# Minibinder design against a DUF1579 domain-containing protein

An arginine stands on a strand of this DUF1579 domain-containing protein, between a stretch of largely hydrophobic sheet and a loop bearing lysines and a tryptophan. An 83-residue helical minibinder is modelled across this surface. Every effect described here comes from comparing predicted interfaces, so structures and outcomes alike are computed rather than measured.

Target sequence: MATNNISEPENDDALTSQNSSKPDPAMARLNVFVGKWNTEGVIKASPSGPADQLKAIDTYEWLPGGHFLIHHVDGHMGKEEVKAIEIIGYDASSQKYTTHSYDNQGNFSAYQANLIDRAWTILGKSERFTGMFSEDSNTLTGSWELSNDGKKWVHWMDIKLTKVI

Starting binder: MMTEKEGLELMIEIAEEAKTADDEEVKEAVASMMALTVQFMGLDEELAEKVYSKLKELEDDPEGFREYADELIEILEEYLKKQ

The predicted pose of the binder on its target:
């Protein structure tokens, strides 16, 4: 990533851009994420690997301007450290949220996501999340699934996020 | 990433195949359908919520899903025409 792509310099032109584009209204629907969450994940033993457990802190905050939601992961899968950032935006042409994540193992992933009512999904080429927010929005419960062909999906990890006061 | 049309066509294919699949495969199909409903039926959220709620009711009811499958396919085909 180019180092000079930090926020554009706030020069005179940037100051006049206070009339610039507002974030897509769809982004505001992600306010339910904002805050800090305790995350627990459970992987059952399977032919593809042993049982394991995720414990993490997930935080979501608005990037100034409201066009992007920034998600930080800080935790462990078993003894292995898990640290990641995920940037969530909205693509009006496809009418989907887009996500881009980067982690401490050097992995990059791009997904599409959507929210209908309380149901949140994230869809990638070989992995997919489906979950639901509780009515009070203080928990998000769901599962990650894996696929080799995009048609047959096998359960991988159960996830529960619980909002910290 | 998959287009709306491709997603809806995949949903139809999954529902068709599930009508003759064993119970475990049907449960997998229902889980896929739930995810794809949220992902690809966003232009009609009221319909998407109804479909999602029905699928969730059928999560552990393979025969119920087999009985629902033709209705779901009709819903998806009609939705696809609007795309």

Mutations always refer to the binder, and each variant is built on and compared with the best design so far.

## Helix 2, the basic loop and the binder's N-terminus

S32E+F40I is computed to be strongly unfavorable. In the starting binder, Ser32 on helix 2 hydrogen-bonds to the target's Arg128, while Phe40 rests against target Lys96 and Leu123. The variant cannot be placed reliably on the target, so its contacts are unknown and the loss cannot be assigned to either mutation.

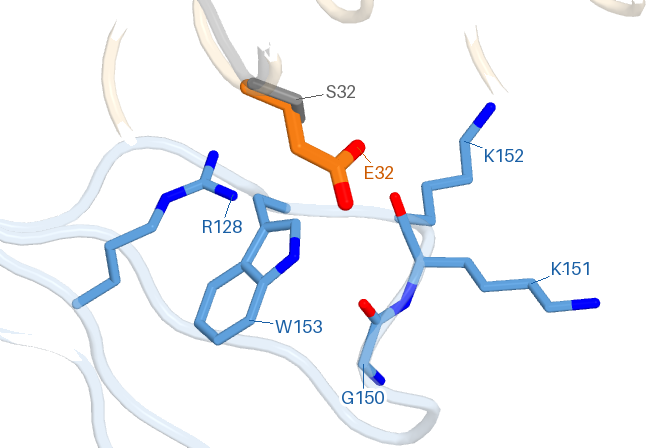
S32E overlaid on the earlier pose, with the old side chain gray, the new one orange, and target residues including Arg128 and Trp153 blue. These views use one predicted model apiece and draw its polar contacts as dashes; the text counts only contacts that most of the models share.

With E28L, predicted binding is much weaker. Glu28 on binder helix 2 forms a salt bridge with Lys152 in the target's basic loop, and with leucine there the model finds no dependable binding geometry. Leucine cannot pair with a charge, which suggests that this bridge helps locate the helix.

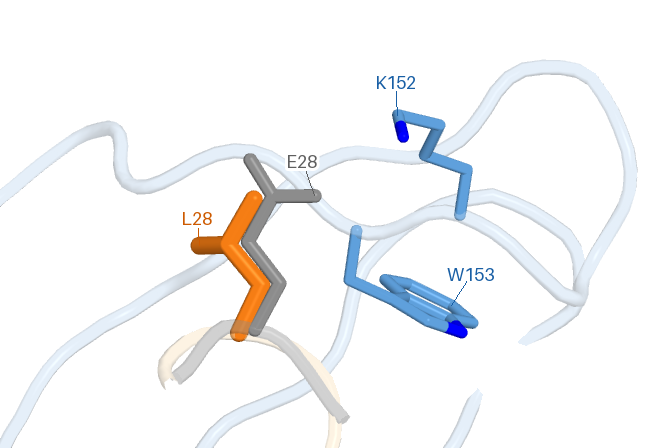
E28L superimposed on the earlier pose, beside target Lys152 and Trp153.

The calculation heavily disfavors M2S. Met2, in the binder's N-terminal loop, only grazes target Gln112, yet the serine variant has no trustworthy placement. So slight a contact does not explain so large an effect.

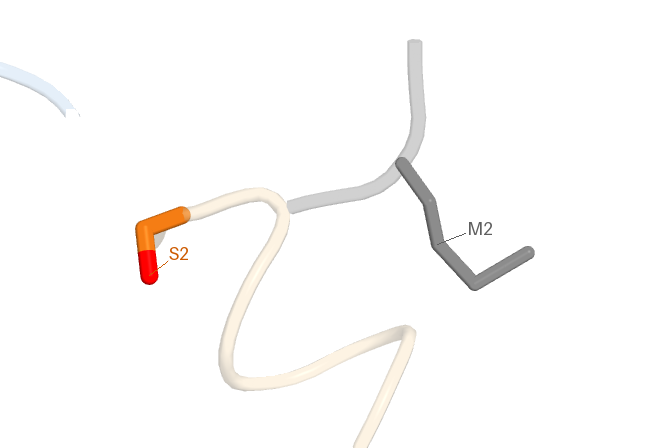
M2S laid onto the earlier pose, with no target residue near enough to draw.

E13I+E25Y is also computed to be very unfavorable. Neither Glu13 on binder helix 1 nor Glu25 on helix 2 holds a steady target contact in the starting design, and the variant's position is uncertain. Removing negative charge near a lysine-rich surface may matter, but direct contacts offer no explanation.

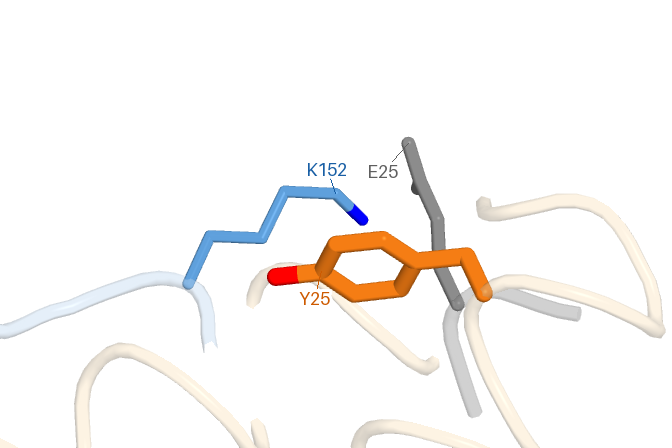
E25Y, shown with target Lys152.

E13W+Q39W gives far weaker predicted binding. Binder Glu13 has no steady partner to lose here, but Gln39 on helix 2 is closely engaged: it hydrogen-bonds to target Thr121 and the Gln112 backbone, makes a backbone hydrogen bond with Lys96, and lies against Ala113 and Leu123. No reliable complex emerges for the variant. An indole may be too large for position 39, although the paired mutation leaves that open.

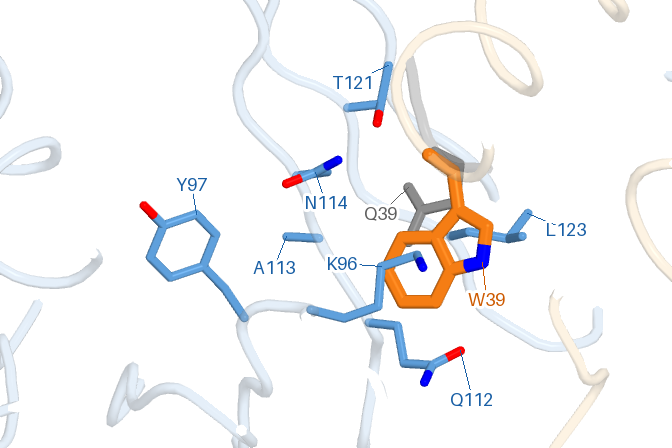
Q39W overlaid on the earlier pose, among target residues including Lys96, Gln112, Thr121 and Leu123.

S32W is strongly disfavored by the calculation. It removes the hydroxyl that bonds to target Arg128, and the binder no longer settles into a credible pose. Both the missing hydrogen bond and the bulk of tryptophan beside the basic loop are plausible causes.

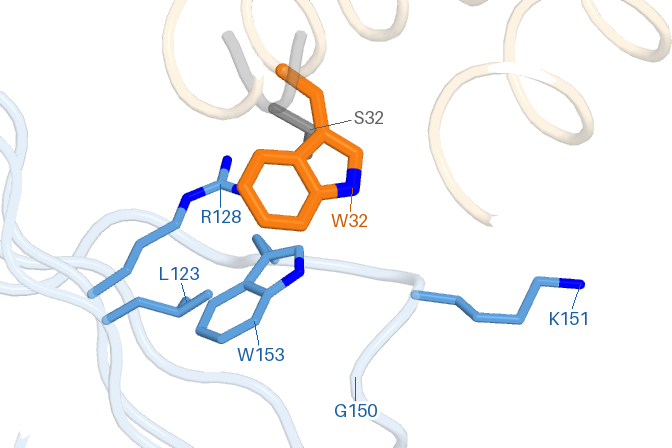
S32W near target Leu123, Arg128, Lys151 and Trp153.

## The end of helix 2 and the following loop

L43G is computed to be favorable. Leu43, in the binder loop between helices 2 and 3, leans on target Gln95, whereas glycine hardly reaches it. The salt bridge from binder Glu4 to target Lys96 also disappears, so the contacts do not account for the gain. Glycine allows backbone angles that other residues resist and may ease the turn between the helices. This variant becomes the best design so far, and Gly43 is carried forward.

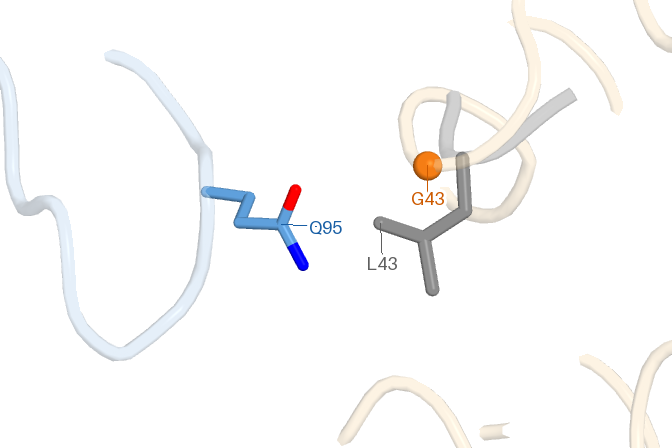
L43G next to target Gln95.

Q39Y makes predicted binding much weaker. Binder Gln39 still hydrogen-bonds to target Thr121 and the Gln112 backbone, and fits against Ala113, Thr121 and Leu123. With tyrosine, the binder's placement becomes unreliable. Taken with the earlier tryptophan variant, this single mutation suggests that the sheet leaves too little room here for an aromatic ring.

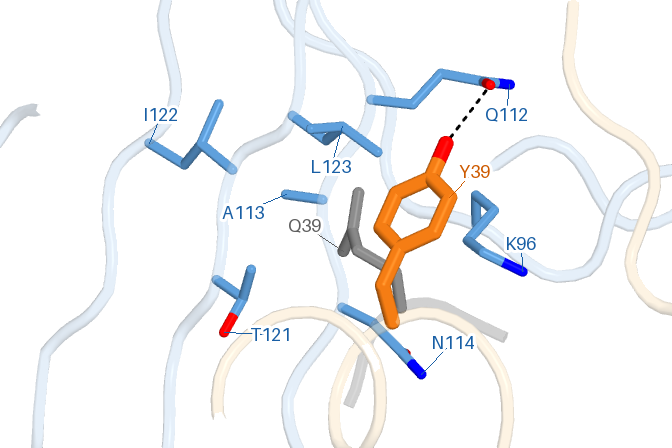
Q39Y facing target residues including Gln112, Ala113, Thr121 and Leu123.

The calculation disfavors M41Y. Met41 in the binder loop just brushes target Ile116, and tyrosine makes fuller contact with it. Binder Ala48 loses its hold on Ile116 as Glu49 gains one; binder Met2 adds a backbone hydrogen bond to target Gln112, and the Glu4 bridge to target Lys96 returns. The added contacts bring no benefit, perhaps because the ring changes how helix 3 sits over Ile116.

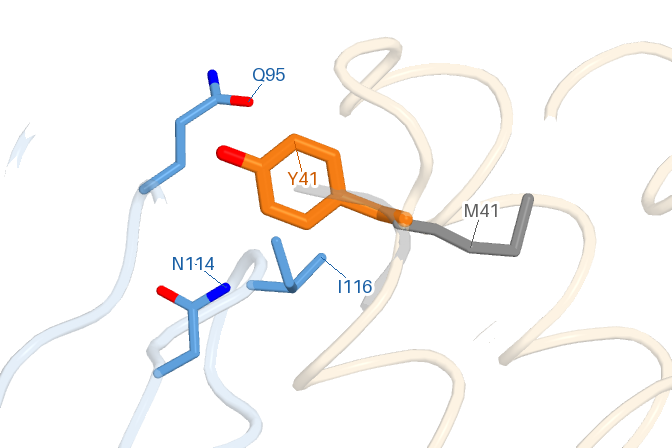
M41Y with target Gln95, Asn114 and Ile116.

G43A+A48S is computed to be highly unfavorable. Alanine at binder position 43 has as little contact with target Gln95 as glycine does. On helix 3, Ala48 sits snugly against target Ile116, while serine scarcely meets it, and a new salt bridge from binder Glu13 to target Lys151 does not compensate. A stiffer turn, a polar hydroxyl facing a hydrophobic side chain, or both could be responsible.

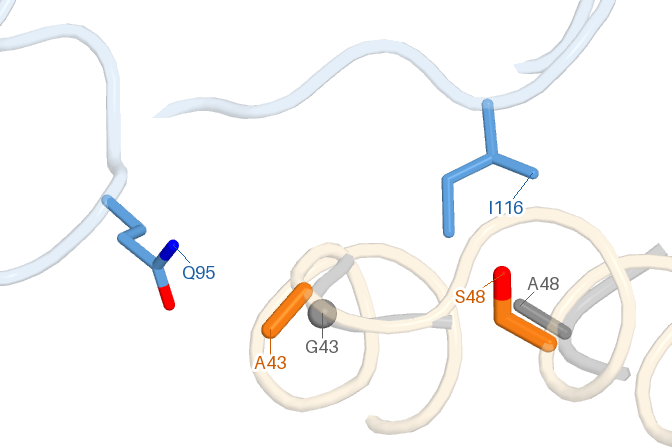
G43A+A48S with target Gln95 and Ile116.

## The face of the sheet and its charged edges

For S32E alone, predicted binding is far weaker. The serine's hydrogen bond to target Arg128 becomes a salt bridge, which looks attractive on paper and does not explain the result. One reading, consistent with S32W, is that helix 2 lies too close to the target here to house a longer side chain comfortably, even one of complementary charge.

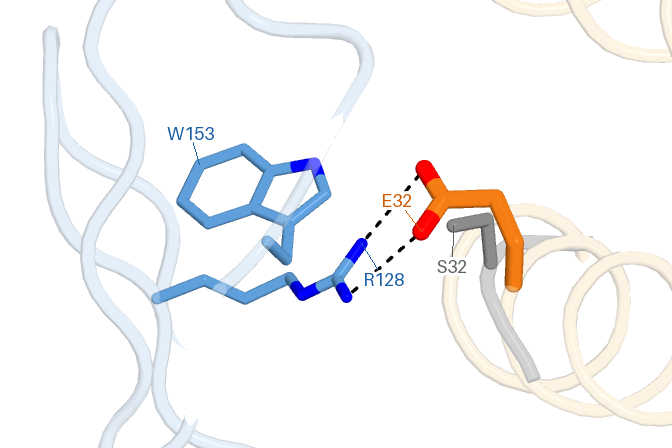
S32E beside target Arg128 and Trp153.

F40W is disfavored by the calculation. Tryptophan covers the same target residues as phenylalanine, Lys96 and Leu123, but binder Val38 loses its packing against target Asn114. The larger ring may nudge the end of helix 2 out of position without finding any new partner.

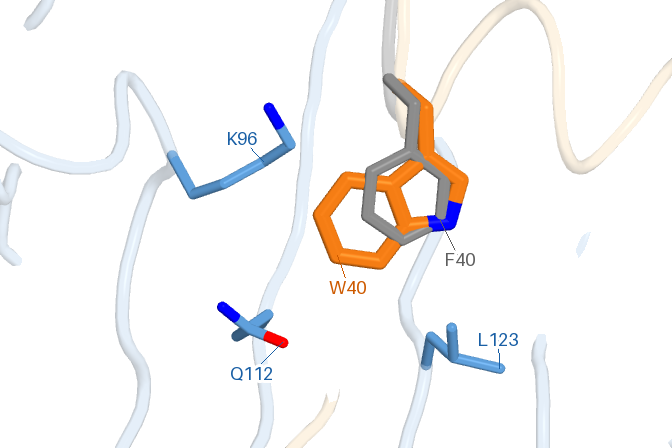
F40W with target Lys96, Gln112 and Leu123.

Q39V+E49R is computed to be strongly favorable. Binder Val39 gives up the glutamine's hydrogen bonds and nestles against target Lys96 and Thr121. On helix 3, Glu49 places a negative charge beside target Asp117; arginine keeps the contact and turns it into a salt bridge. Binder Met2 also gains a backbone hydrogen bond to target Gln112. Relief of charge repulsion and a compact fit at position 39 are both reasonable explanations, but neither mutation is tested alone. Both are carried forward with Gly43 in the best design so far.

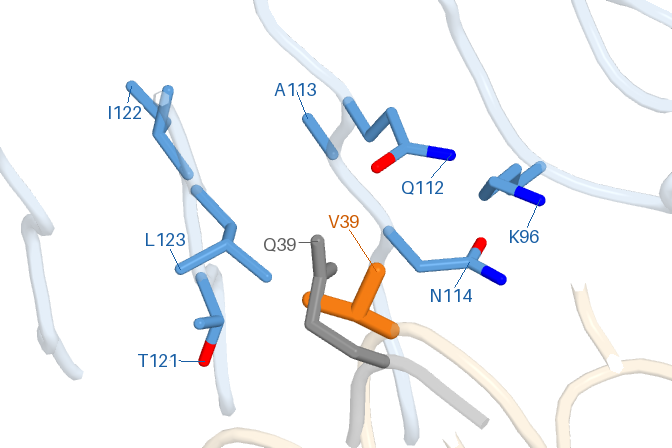
Q39V among target residues including Lys96, Gln112, Thr121 and Leu123.

## Helices 1 and 3 and the basic loop

Predicted binding is weaker with E4Y+S32H. Glu4 on binder helix 1 lightly touches target Ser94 and Lys96, and tyrosine finds no lasting contact. His32 trades the serine's hydrogen bond to target Arg128 for packing against Lys151 and Trp153. Meanwhile, the backbone hydrogen bond to target Asn114 passes from binder Val38 to Val39, hinting at a shifted helix. The result agrees with the other replacements of Ser32, though E4Y may contribute.

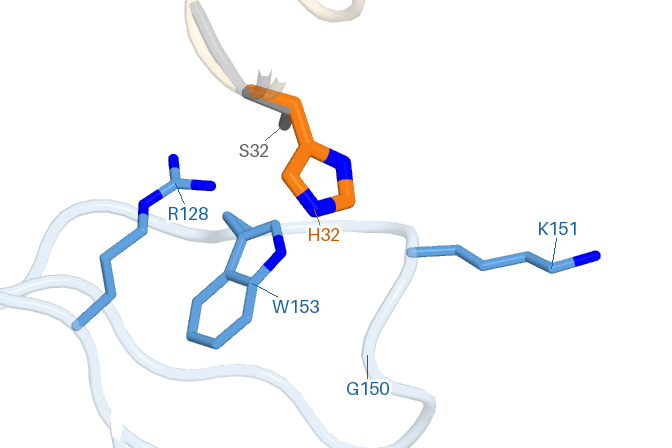
S32H with target Arg128, Gly150, Lys151 and Trp153.

Y52F is computed to be roughly neutral. Tyr52 on binder helix 3 lies over target Ala119 and Met132, and phenylalanine keeps only the Ala119 contact, while binder Glu28 adds packing against target Lys152. The hydroxyl appears dispensable, but with no clear gain the design retains tyrosine.

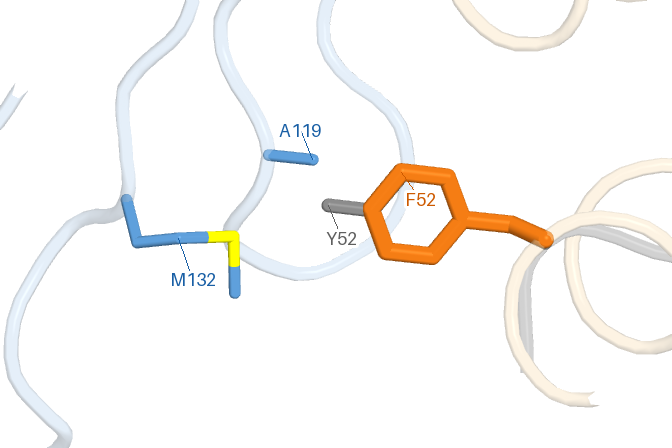
Y52F near target Ala119 and Met132.

E13P+E28Q is heavily disfavored by the calculation. In the best design so far, binder Glu13 and Glu28 form salt bridges with target Lys151 and Lys152, respectively. The variant removes both charges and has no well-defined position on the target. Proline may also disrupt helix 1, so the causes cannot be separated, but the result fits E28L in suggesting a need for an acid at position 28.

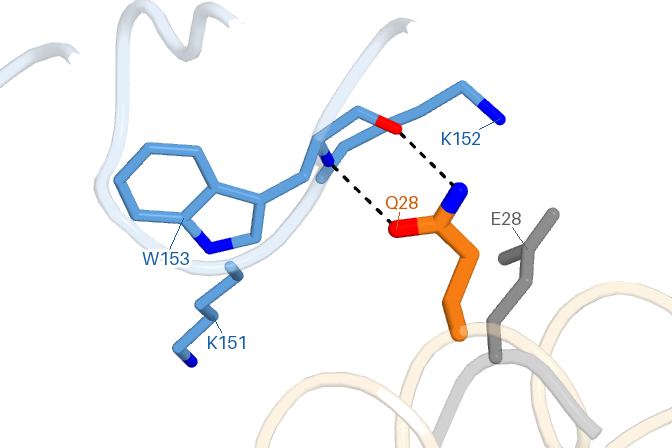
E28Q beside target Lys151, Lys152 and Trp153.

## The whole interface

The best design overall carries Q39V+L43G+E49R, and its predicted binding is much stronger than that of the starting binder. Its interface is modelled with confidence.

Final binder: MMTEKEGLELMIEIAEEAKTADDEEVKEAVASMMALTVVFMGGDEELARKVYSKLKELEDDPEGFREYADELIEILEEYLKKQ

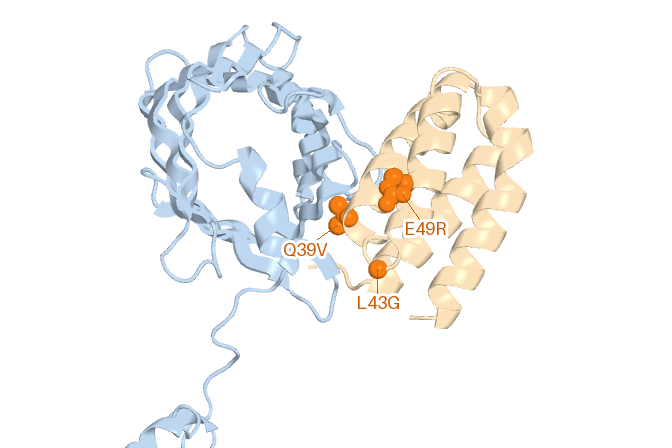
The final complex, with the target pale blue, the binder pale orange and the side chains that differ from the start as orange spheres.

The predictions favor a binder that lays compact, nonpolar side chains on the target's sheet. Binder Val38, never varied here, contacts target Asn114, Ile116, Ala119 and Thr121. Beside it, Val39 meets target Lys96 and Thr121, and Phe40 covers Lys96, Gln112 and Leu123. Helix 3 contributes Ala48 against target Ile116 and an aromatic ring at position 52, either tyrosine or phenylalanine, over target Ala119. Glycine is preferred to leucine at position 43 in the connecting loop, and methionine to serine at position 2, whose backbone bonds to target Gln112.

Around this core, the calculations favor complementary charges: binder Glu28 for target Lys152, Glu13 for Lys151 and Arg49 for Asp117. Of these, only Glu28 is supported by a single mutation, and the further bridge from binder Glu45 to target Arg29 is untested. Target Arg128 is the exception to charge matching, since a small, hydrogen-bonding serine at binder position 32 is favored over glutamate.

The predictions argue against larger side chains at position 32, aromatic rings at 39, tryptophan at 40, tyrosine at 41, and removal of the acids that face the target's basic loop.